A binder for the thyroglobulin type-1 domain of pig insulin-like growth factor-binding protein 2 faces a mixed surface. Hydrophobic side chains lie beside charged loops and exposed backbone, so it must cover greasy patches without stranding polar groups away from water.

The target sequence is: RTPCQQELDQVLERISTMRLPDERGPLEHLYSLHIPNCDKHGLYNLKQCKMSLNGQRGECWCVNPNTGKLIQGAPTIRGDPEC

The starting binder, a nanobody, is: AVQLQASGGGFVQPGGSLRLSCAASGFTRYILSMGWFRQAPGKEREFVSYIHWHLGATYYEDSVKGRFTISRDNSKNTVYLQMNSLRAEDTATYYCAASLNVVFLLGDVDYWGQGTQVTVSS

The predicted pose of the binder on its target:
């Protein structure tokens, strides 16, 4: 497993255990949850985004594909940043 | 390799209903969202609906809210689009899509299915 896939698997396990009792829920709670986006090769997708709720755009930012760390100088924007 | 197979299109009269299905083969848990786009002849492909695979959260284009319902069946790696109160303007080729991102914009789709035709005509 790549680092991105390991992080994603951990988050997915957490989601799996959280969802069982609450149907209406905590969409706002889920919105705050960061879910890493991994590309087809298992690296961090260059563009990481927060989940969009109710038609609002989530914030997106650019990261180093091997580490997942924010690239300094690239903006965090609502929409589609150029990475 | 992930492959998406869409089905369920057809001809209906205005006010009718159809249910589209999209089955994924080669599915991976790293697909974060799945959903539908549509394209009428001579127009741009436009977003219809998507679901976050693991969270179950759904989103709809304004023109279909209240009429269309997206859902998923985890055991079959399949998403459905229940289309009610169909109108002539819903006539289009409907494309299933999957993304490795939580963002479901046209440029963020990683896998496309073949289209299925929906025609709403009296």
């Amino acid at each position: 497993r790549t680092p991105c896939q390991q992080e994603l698997d951990q988050v997915l396990e957490r989601i799996s255990t959280m969802r069982l009792p609450d149907e209406r829920g905590p969409l706002e709670h889920l919105y705050s949850l960061h879910i890493p986006n991994c590309d087809k090769h298992g690296l961090y997708n260059l563009k990481q985004c927060k989940m969009s709720l109710n038609g609002q755009r989530g914030e997106c930012w650019c990261v180093n594909p091997n580490t997942g760390k924010l690239i300094q100088g690239a903006p965090t924007i609502r929409g589609d940043p150029e990475c | 390799a992930v492959q998406l197979q869409a089905s369920g299109g057809g001809f209906v009269q205005p006010g009718g209903s159809l249910r589209l299905s999209c089955a994924a083969s080669g599915f991976t848990r790293y697909i974060l969202s799945m959903g539908w786009f549509r394209q009428a002849p001579g127009k741009e492909r436009e977003f219809v609906s998507y679901i976050h695979w693991h969270l179950g959260a759904t989103y709809y284009e304004d023109s279909v809210k209240g009429r269309f319902t997206i859902s998923r069946d985890n055991s079959k790696n399949t998403v459905y689009l229940q289309m009610n109160s169909l109108r002539a303007e819903d006539t289009a080729t409907y494309y299933c899509a999957a993304s490795l991102n939580v963002v479901f914009l046209l440029g963020d789709v990683d896998y496309w299915g073949q289209g299925t035709q929906v025609t709403v005509s009296s």

Residues are numbered sequentially along each chain, not by an antibody scheme. All structures and effects on binding are computed rather than measured.

Initially, the binder's first recognition loop, CDR1, lies against the target helix bearing Asp9. CDR2 covers target Ile15 and Met51, while CDR3 reaches target Asn37, Lys40, Lys47 and Cys49. Each variant is made from, and compared with, the best design so far.

The predicted affinity of A57S is unaltered. In CDR2, serine touches target Tyr31 where alanine had no steady partner, apparently to little benefit. The starting design stays.

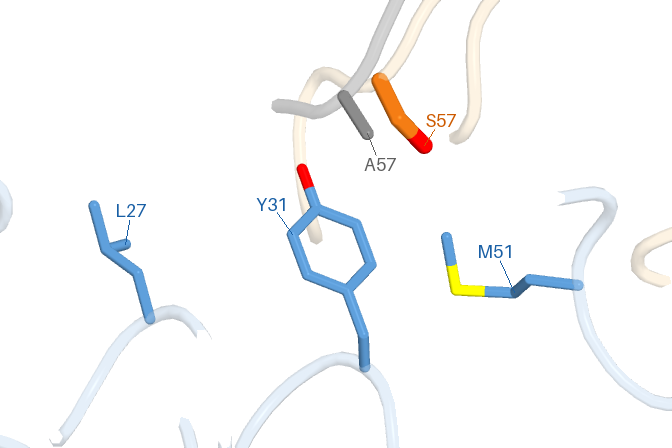
A57S near target Tyr31 and Met51, with the old side chain gray, the new one orange and target residues blue. Dashes in these pictures mark polar contacts in a single prediction; the text follows the consensus of the predictions, so the two can differ.

V102T, within CDR3, has a neutral influence on modelled binding. Threonine resembles valine with a hydroxyl replacing one methyl, and it keeps target Cys49 and Met51 while hydrogen bonding to Asn37. Some CDR1 packing is lost, and the mutation is not kept.

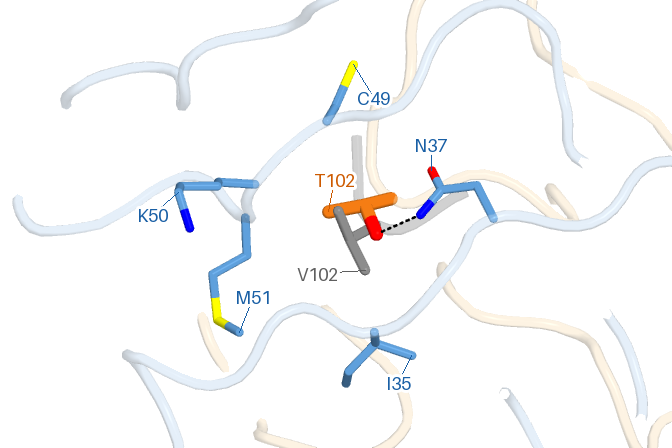
V102T with target Asn37, Cys49 and Met51.

In the A57I/V103D variant, predicted recognition of the target is better. Binder Ile57 reaches target Met51, which alanine did not. In CDR3, Asp103 retains valine's contact with target Cys49 and adds a salt bridge to target Arg57. Either hydrophobic packing or charge pairing could be responsible, and both mutations are carried forward.

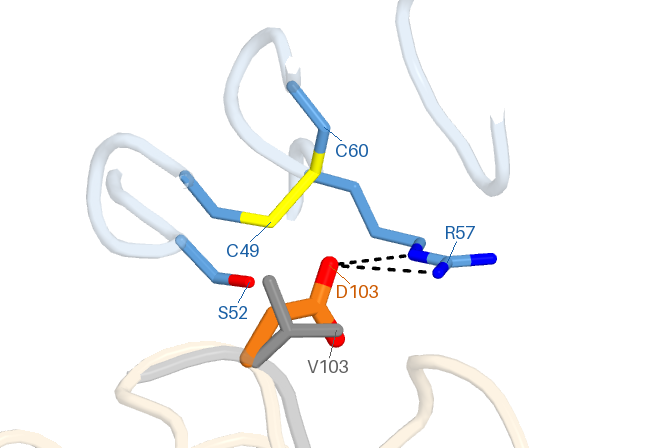
V103D with target Cys49 and Arg57.

What L105A/L106P does to computed binding is essentially nothing. In CDR3, Ala105 only grazes target Arg57, and Pro106 gives up leucine's packing against target Lys47, Cys49 and Asp80. Those contacts seem dispensable here, though the leucines stay.

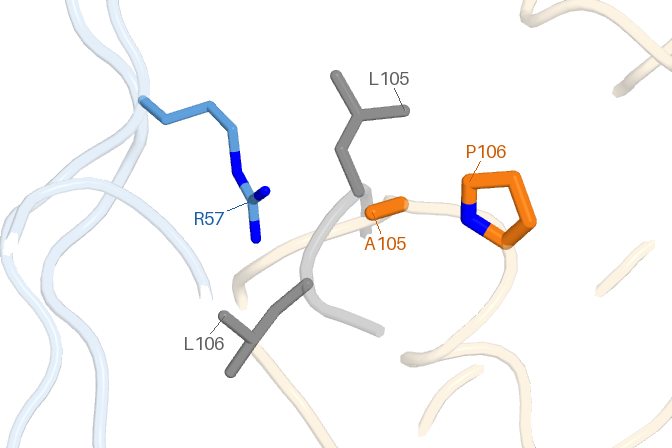
L105A/L106P near target Arg57, with the old binder laid onto the new pose.

G107S slightly improves predicted affinity and is adopted. Glycine at this CDR3 position hardly met target Asp80, whereas serine hydrogen bonds to both it and Lys47. A small polar group plausibly suits this charged spot.

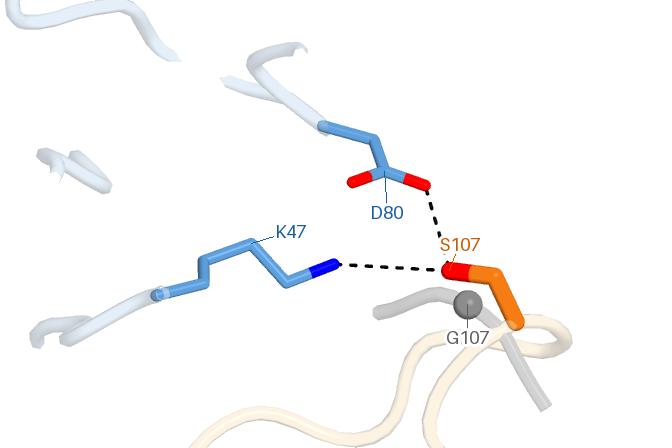
G107S with target Lys47 and Asp80.

For I31T/H52L/V102T, expected affinity is unchanged. CDR1 position 31 has no lasting contact before or after. In CDR2, Leu52 rests against target Met51, where histidine only brushed Ile35, and binder Thr102 trades packing on target Cys49, Lys50 and Met51 for another bond to Asn37. None is kept.

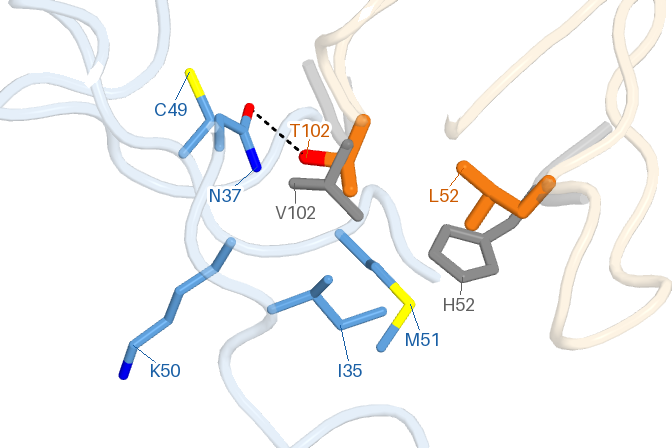
H52L and V102T with target Ile35, Asn37 and Met51.

V102T/L105R, within CDR3, is predicted to disfavor binding and is dropped. Binder Leu105 lay against target Asp80. Arginine still does, but brings positive charge close to target Lys47 and Arg57. Repulsion is a plausible cost, although binder Thr102 also packs less than valine and Arg29 loses its salt bridge to target Asp9.

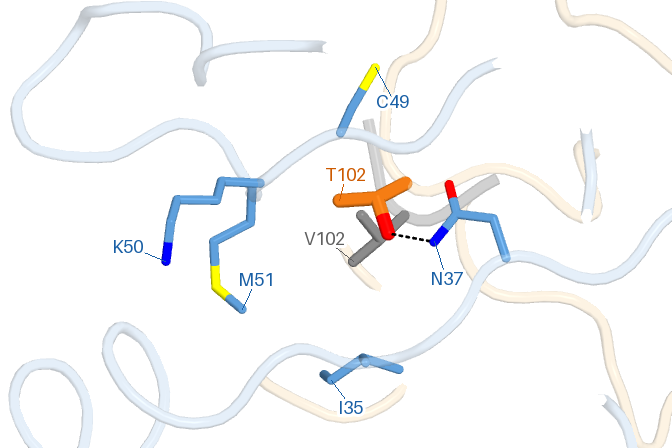
V102T with target Asn37, Lys50 and Met51.

In the V102T/D103V variant, modelled recognition is far poorer. Binder Thr102 adds hydrogen bonds to target Asn37 and Cys49, but Val103 cannot keep aspartate's salt bridge to target Arg57 or its hydrogen bond to Ser52. That loss may matter in this combination, which is discarded.

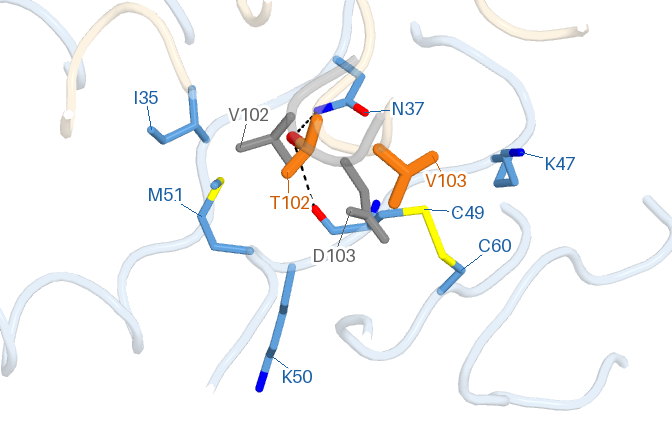
V102T/D103V with target Asn37, Lys47 and Cys49.

Y30R/I57L/F104D greatly reduces predicted binding. In CDR1, Arg30 replaces tyrosine's hydrogen bond to target Asp9 with a salt bridge, but sits near the positive target Arg1. Binder Leu57 largely loses isoleucine's packing on target Leu30, Met51 and Leu53, and CDR3 position 104 exchanges a backbone bond to target Arg57 for bonds to Ser52. Their effects cannot be separated, and none is kept.

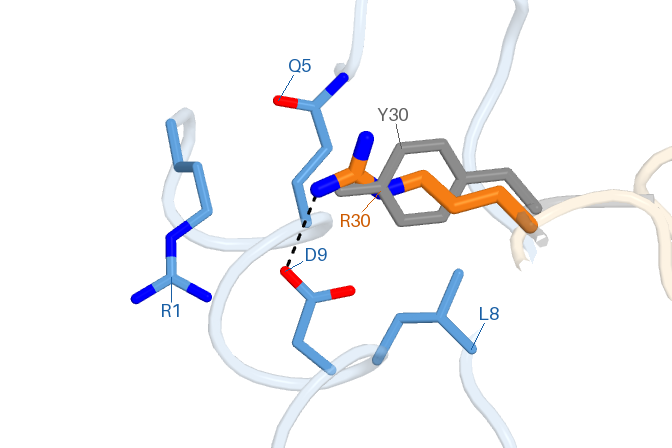
Y30R with target Arg1, Gln5, Leu8 and Asp9.

V102T alone retains the predicted affinity of the best design so far and is not adopted. Threonine repeats valine's contacts with target Asn37, Cys49, Lys50 and Met51. This implicates D103V, at least alongside threonine, in the large drop for V102T/D103V.

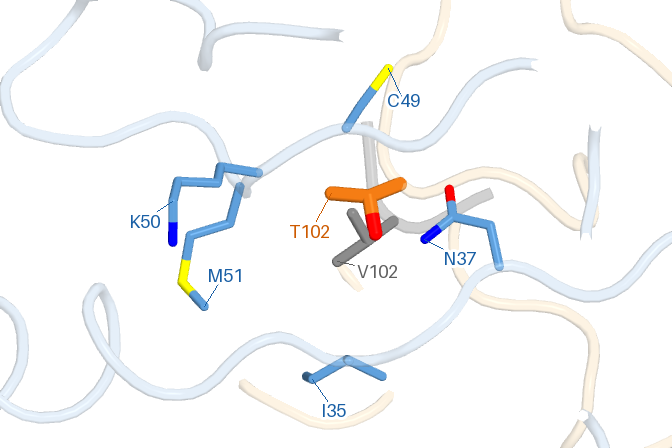
V102T with target Asn37, Cys49 and Lys50.

The computed affinity of S107Y/Y111R is severely compromised. Binder Tyr107 abandons serine's bond to target Asp80 and spreads over Asn37, Asn45, Lys47 and Cys49, while Arg111, ending CDR3, loses tyrosine's packing against target Lys40. The bulky ring may disturb the loop, or arginine may be unwelcome near lysine. Both are discarded.

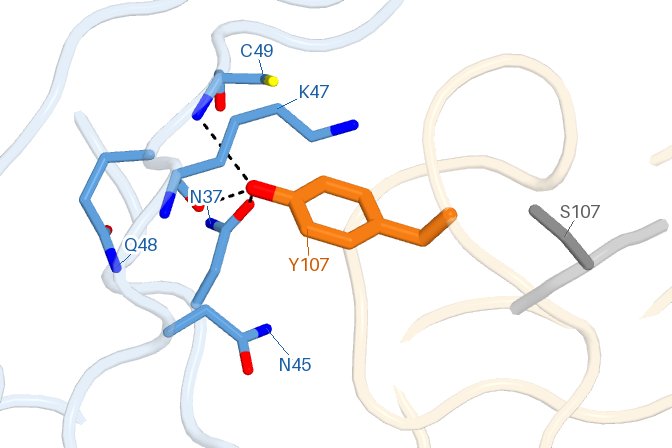
S107Y with target Asn37, Lys47 and Cys49, with the old binder laid onto the new pose.

Y59Q, within CDR2, disfavors modelled binding. Tyrosine lay across target Ser52, Gly55, Gln56 and Arg57, whereas glutamine reaches only Ser52. A broad ring probably covers this loop better than a flexible amide, and tyrosine stays.

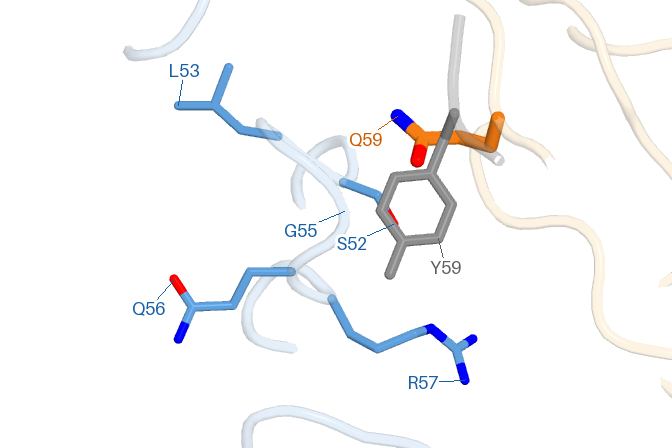
Y59Q with target Ser52, Gly55, Gln56 and Arg57.

In the Y30L/D103S/D110E variant, predicted recognition is much poorer. Binder Leu30 loses tyrosine's bond to target Asp9 and most of its helix packing, and binder Ser103 forfeits the salt bridge to target Arg57. In CDR3, Glu110 replaces a backbone bond to target Lys40 with a salt bridge, apparently too little compensation. The set is dropped.

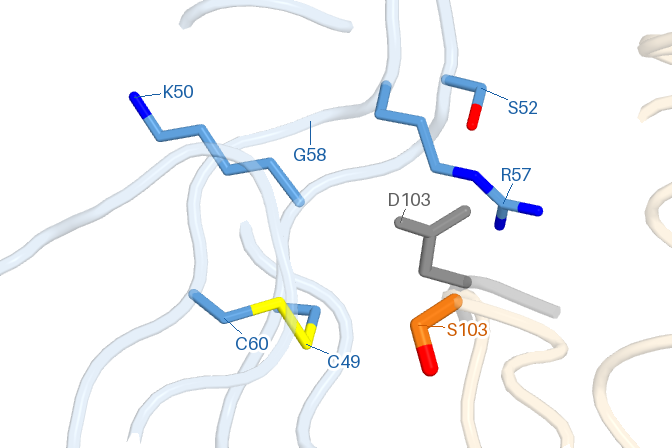
D103S with target Cys49, Ser52 and Arg57.

What S33T/H52L/V109I does to predicted binding is improve it, and all three are carried forward. Binder Leu52 again gains target Met51, a natural hydrophobic partner, while positions 33 in CDR1 and 109 in CDR3 have no steady contact before or after. Since H52L also appeared in a neutral variant, contacts alone do not explain the gain.

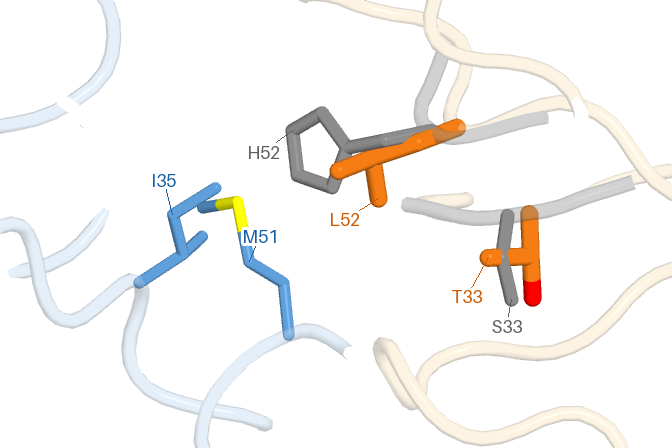
H52L and S33T with target Ile35 and Met51.

With D103V, modelled affinity is retained. Valine keeps the contact with target Cys49 but loses salt bridges to Lys47 and Arg57. New packing by binder Leu55 and Val102 may compensate, so the value of aspartate seems to depend on the surrounding sequence. Aspartate stays.

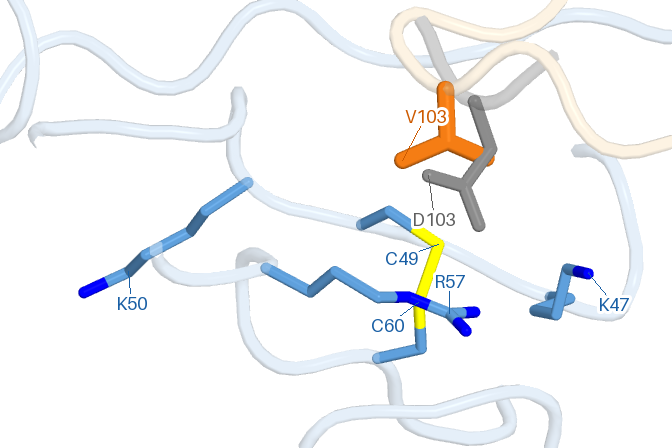
D103V with target Lys47, Cys49 and Arg57.

For N101R/V102T, predicted affinity is unaltered. In CDR3, Arg101 leaves asparagine's partners, target Asn37 and Asn45, to bond with the backbone of the like-charged Lys47. Binder Thr102 adds hydrogen bonds, but Asp103 loses its bridge to target Arg57. Gains and losses may cancel, and neither mutation is kept.

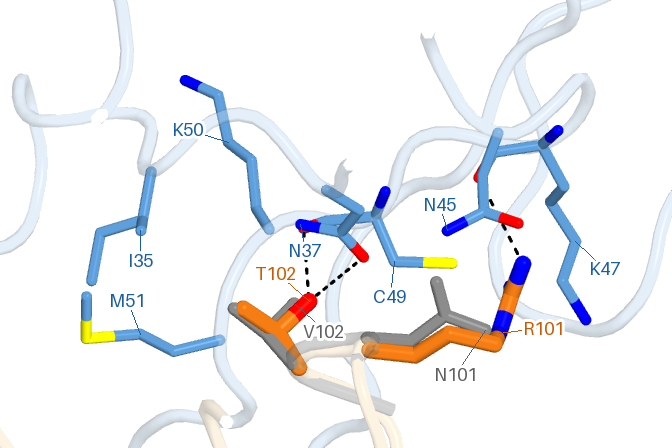
N101R/V102T with target Asn37, Asn45, Lys47 and Cys49.

D103Y/L105W, within CDR3, is expected to disfavor binding and is dropped. Binder Tyr103 replaces salt bridges to target Lys47 and Arg57 with packing and a hydrogen bond to Lys47, while binder Trp105 adds target Gly79 to leucine's contacts. Two large rings may suit this charged patch poorly.

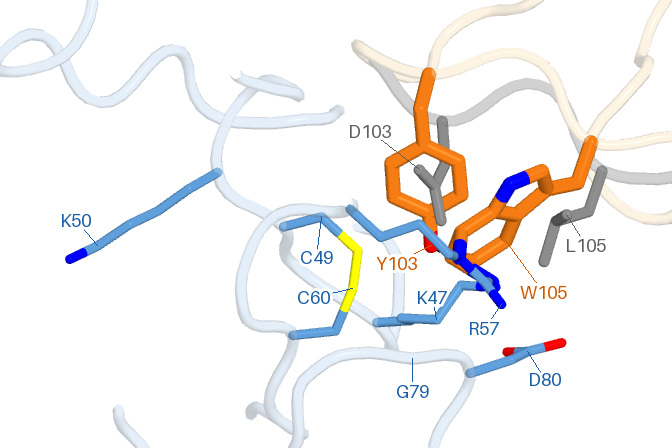
D103Y/L105W with target Lys47, Arg57, Gly79 and Asp80.

With V102T alone on the current background, predicted recognition is better, and the mutation is adopted. Threonine gives up valine's packing on target Ile35 and Cys49, keeps the backbone bond to Asn37, and adds hydrogen bonds to Asn37 and the Cys49 backbone. These may supply the gain, but earlier variants formed them without improving, so context appears to matter.

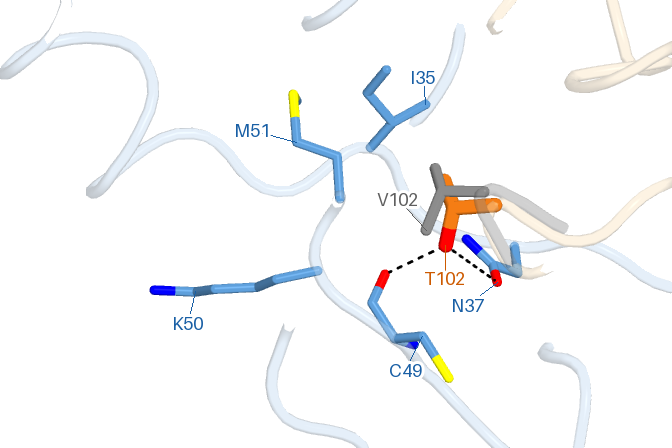
V102T with target Ile35, Asn37 and Cys49.

This variant is the best overall. It carries S33T/H52L/A57I/V102T/V103D/G107S/V109I and is predicted to bind far better than the start, with a confidently modelled interface.

Its sequence is: AVQLQASGGGFVQPGGSLRLSCAASGFTRYILTMGWFRQAPGKEREFVSYILWHLGITYYEDSVKGRFTISRDNSKNTVYLQMNSLRAEDTATYYCAASLNTDFLLSDIDYWGQGTQVTVSS

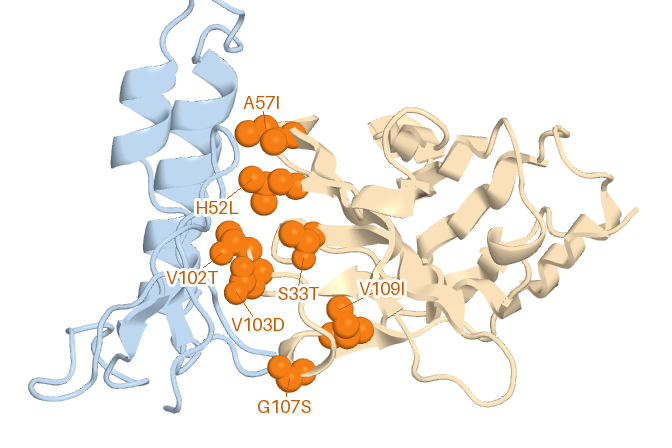
The final complex, with the target pale blue, the binder pale orange and side chains that differ from the start as orange spheres.

The predictions favor a binder with Tyr30 and Arg29 at the target's Asp9 helix, aliphatic Leu52 and Leu55 around target Met51, Tyr59 on the target's Ser52 loop, and Tyr111 against target Lys40. Of these, only Tyr59 is supported by a single mutation.

In CDR3, they favor compact polar side chains: Thr102 facing target Asn37 and Cys49, and Asp103 facing target Lys47 and Arg57, each helpful only in some backgrounds. Binder Ile57 and Ser107 also arrive with gains, though neither holds a steady contact in the final model.

The predictions argue against replacing binder Tyr59 with glutamine. Less certainly, because the mutations come in groups, they also discourage removing the binder's tyrosines at 30 and 111, placing positive charge at 105, or crowding 103, 105 and 107 with large rings.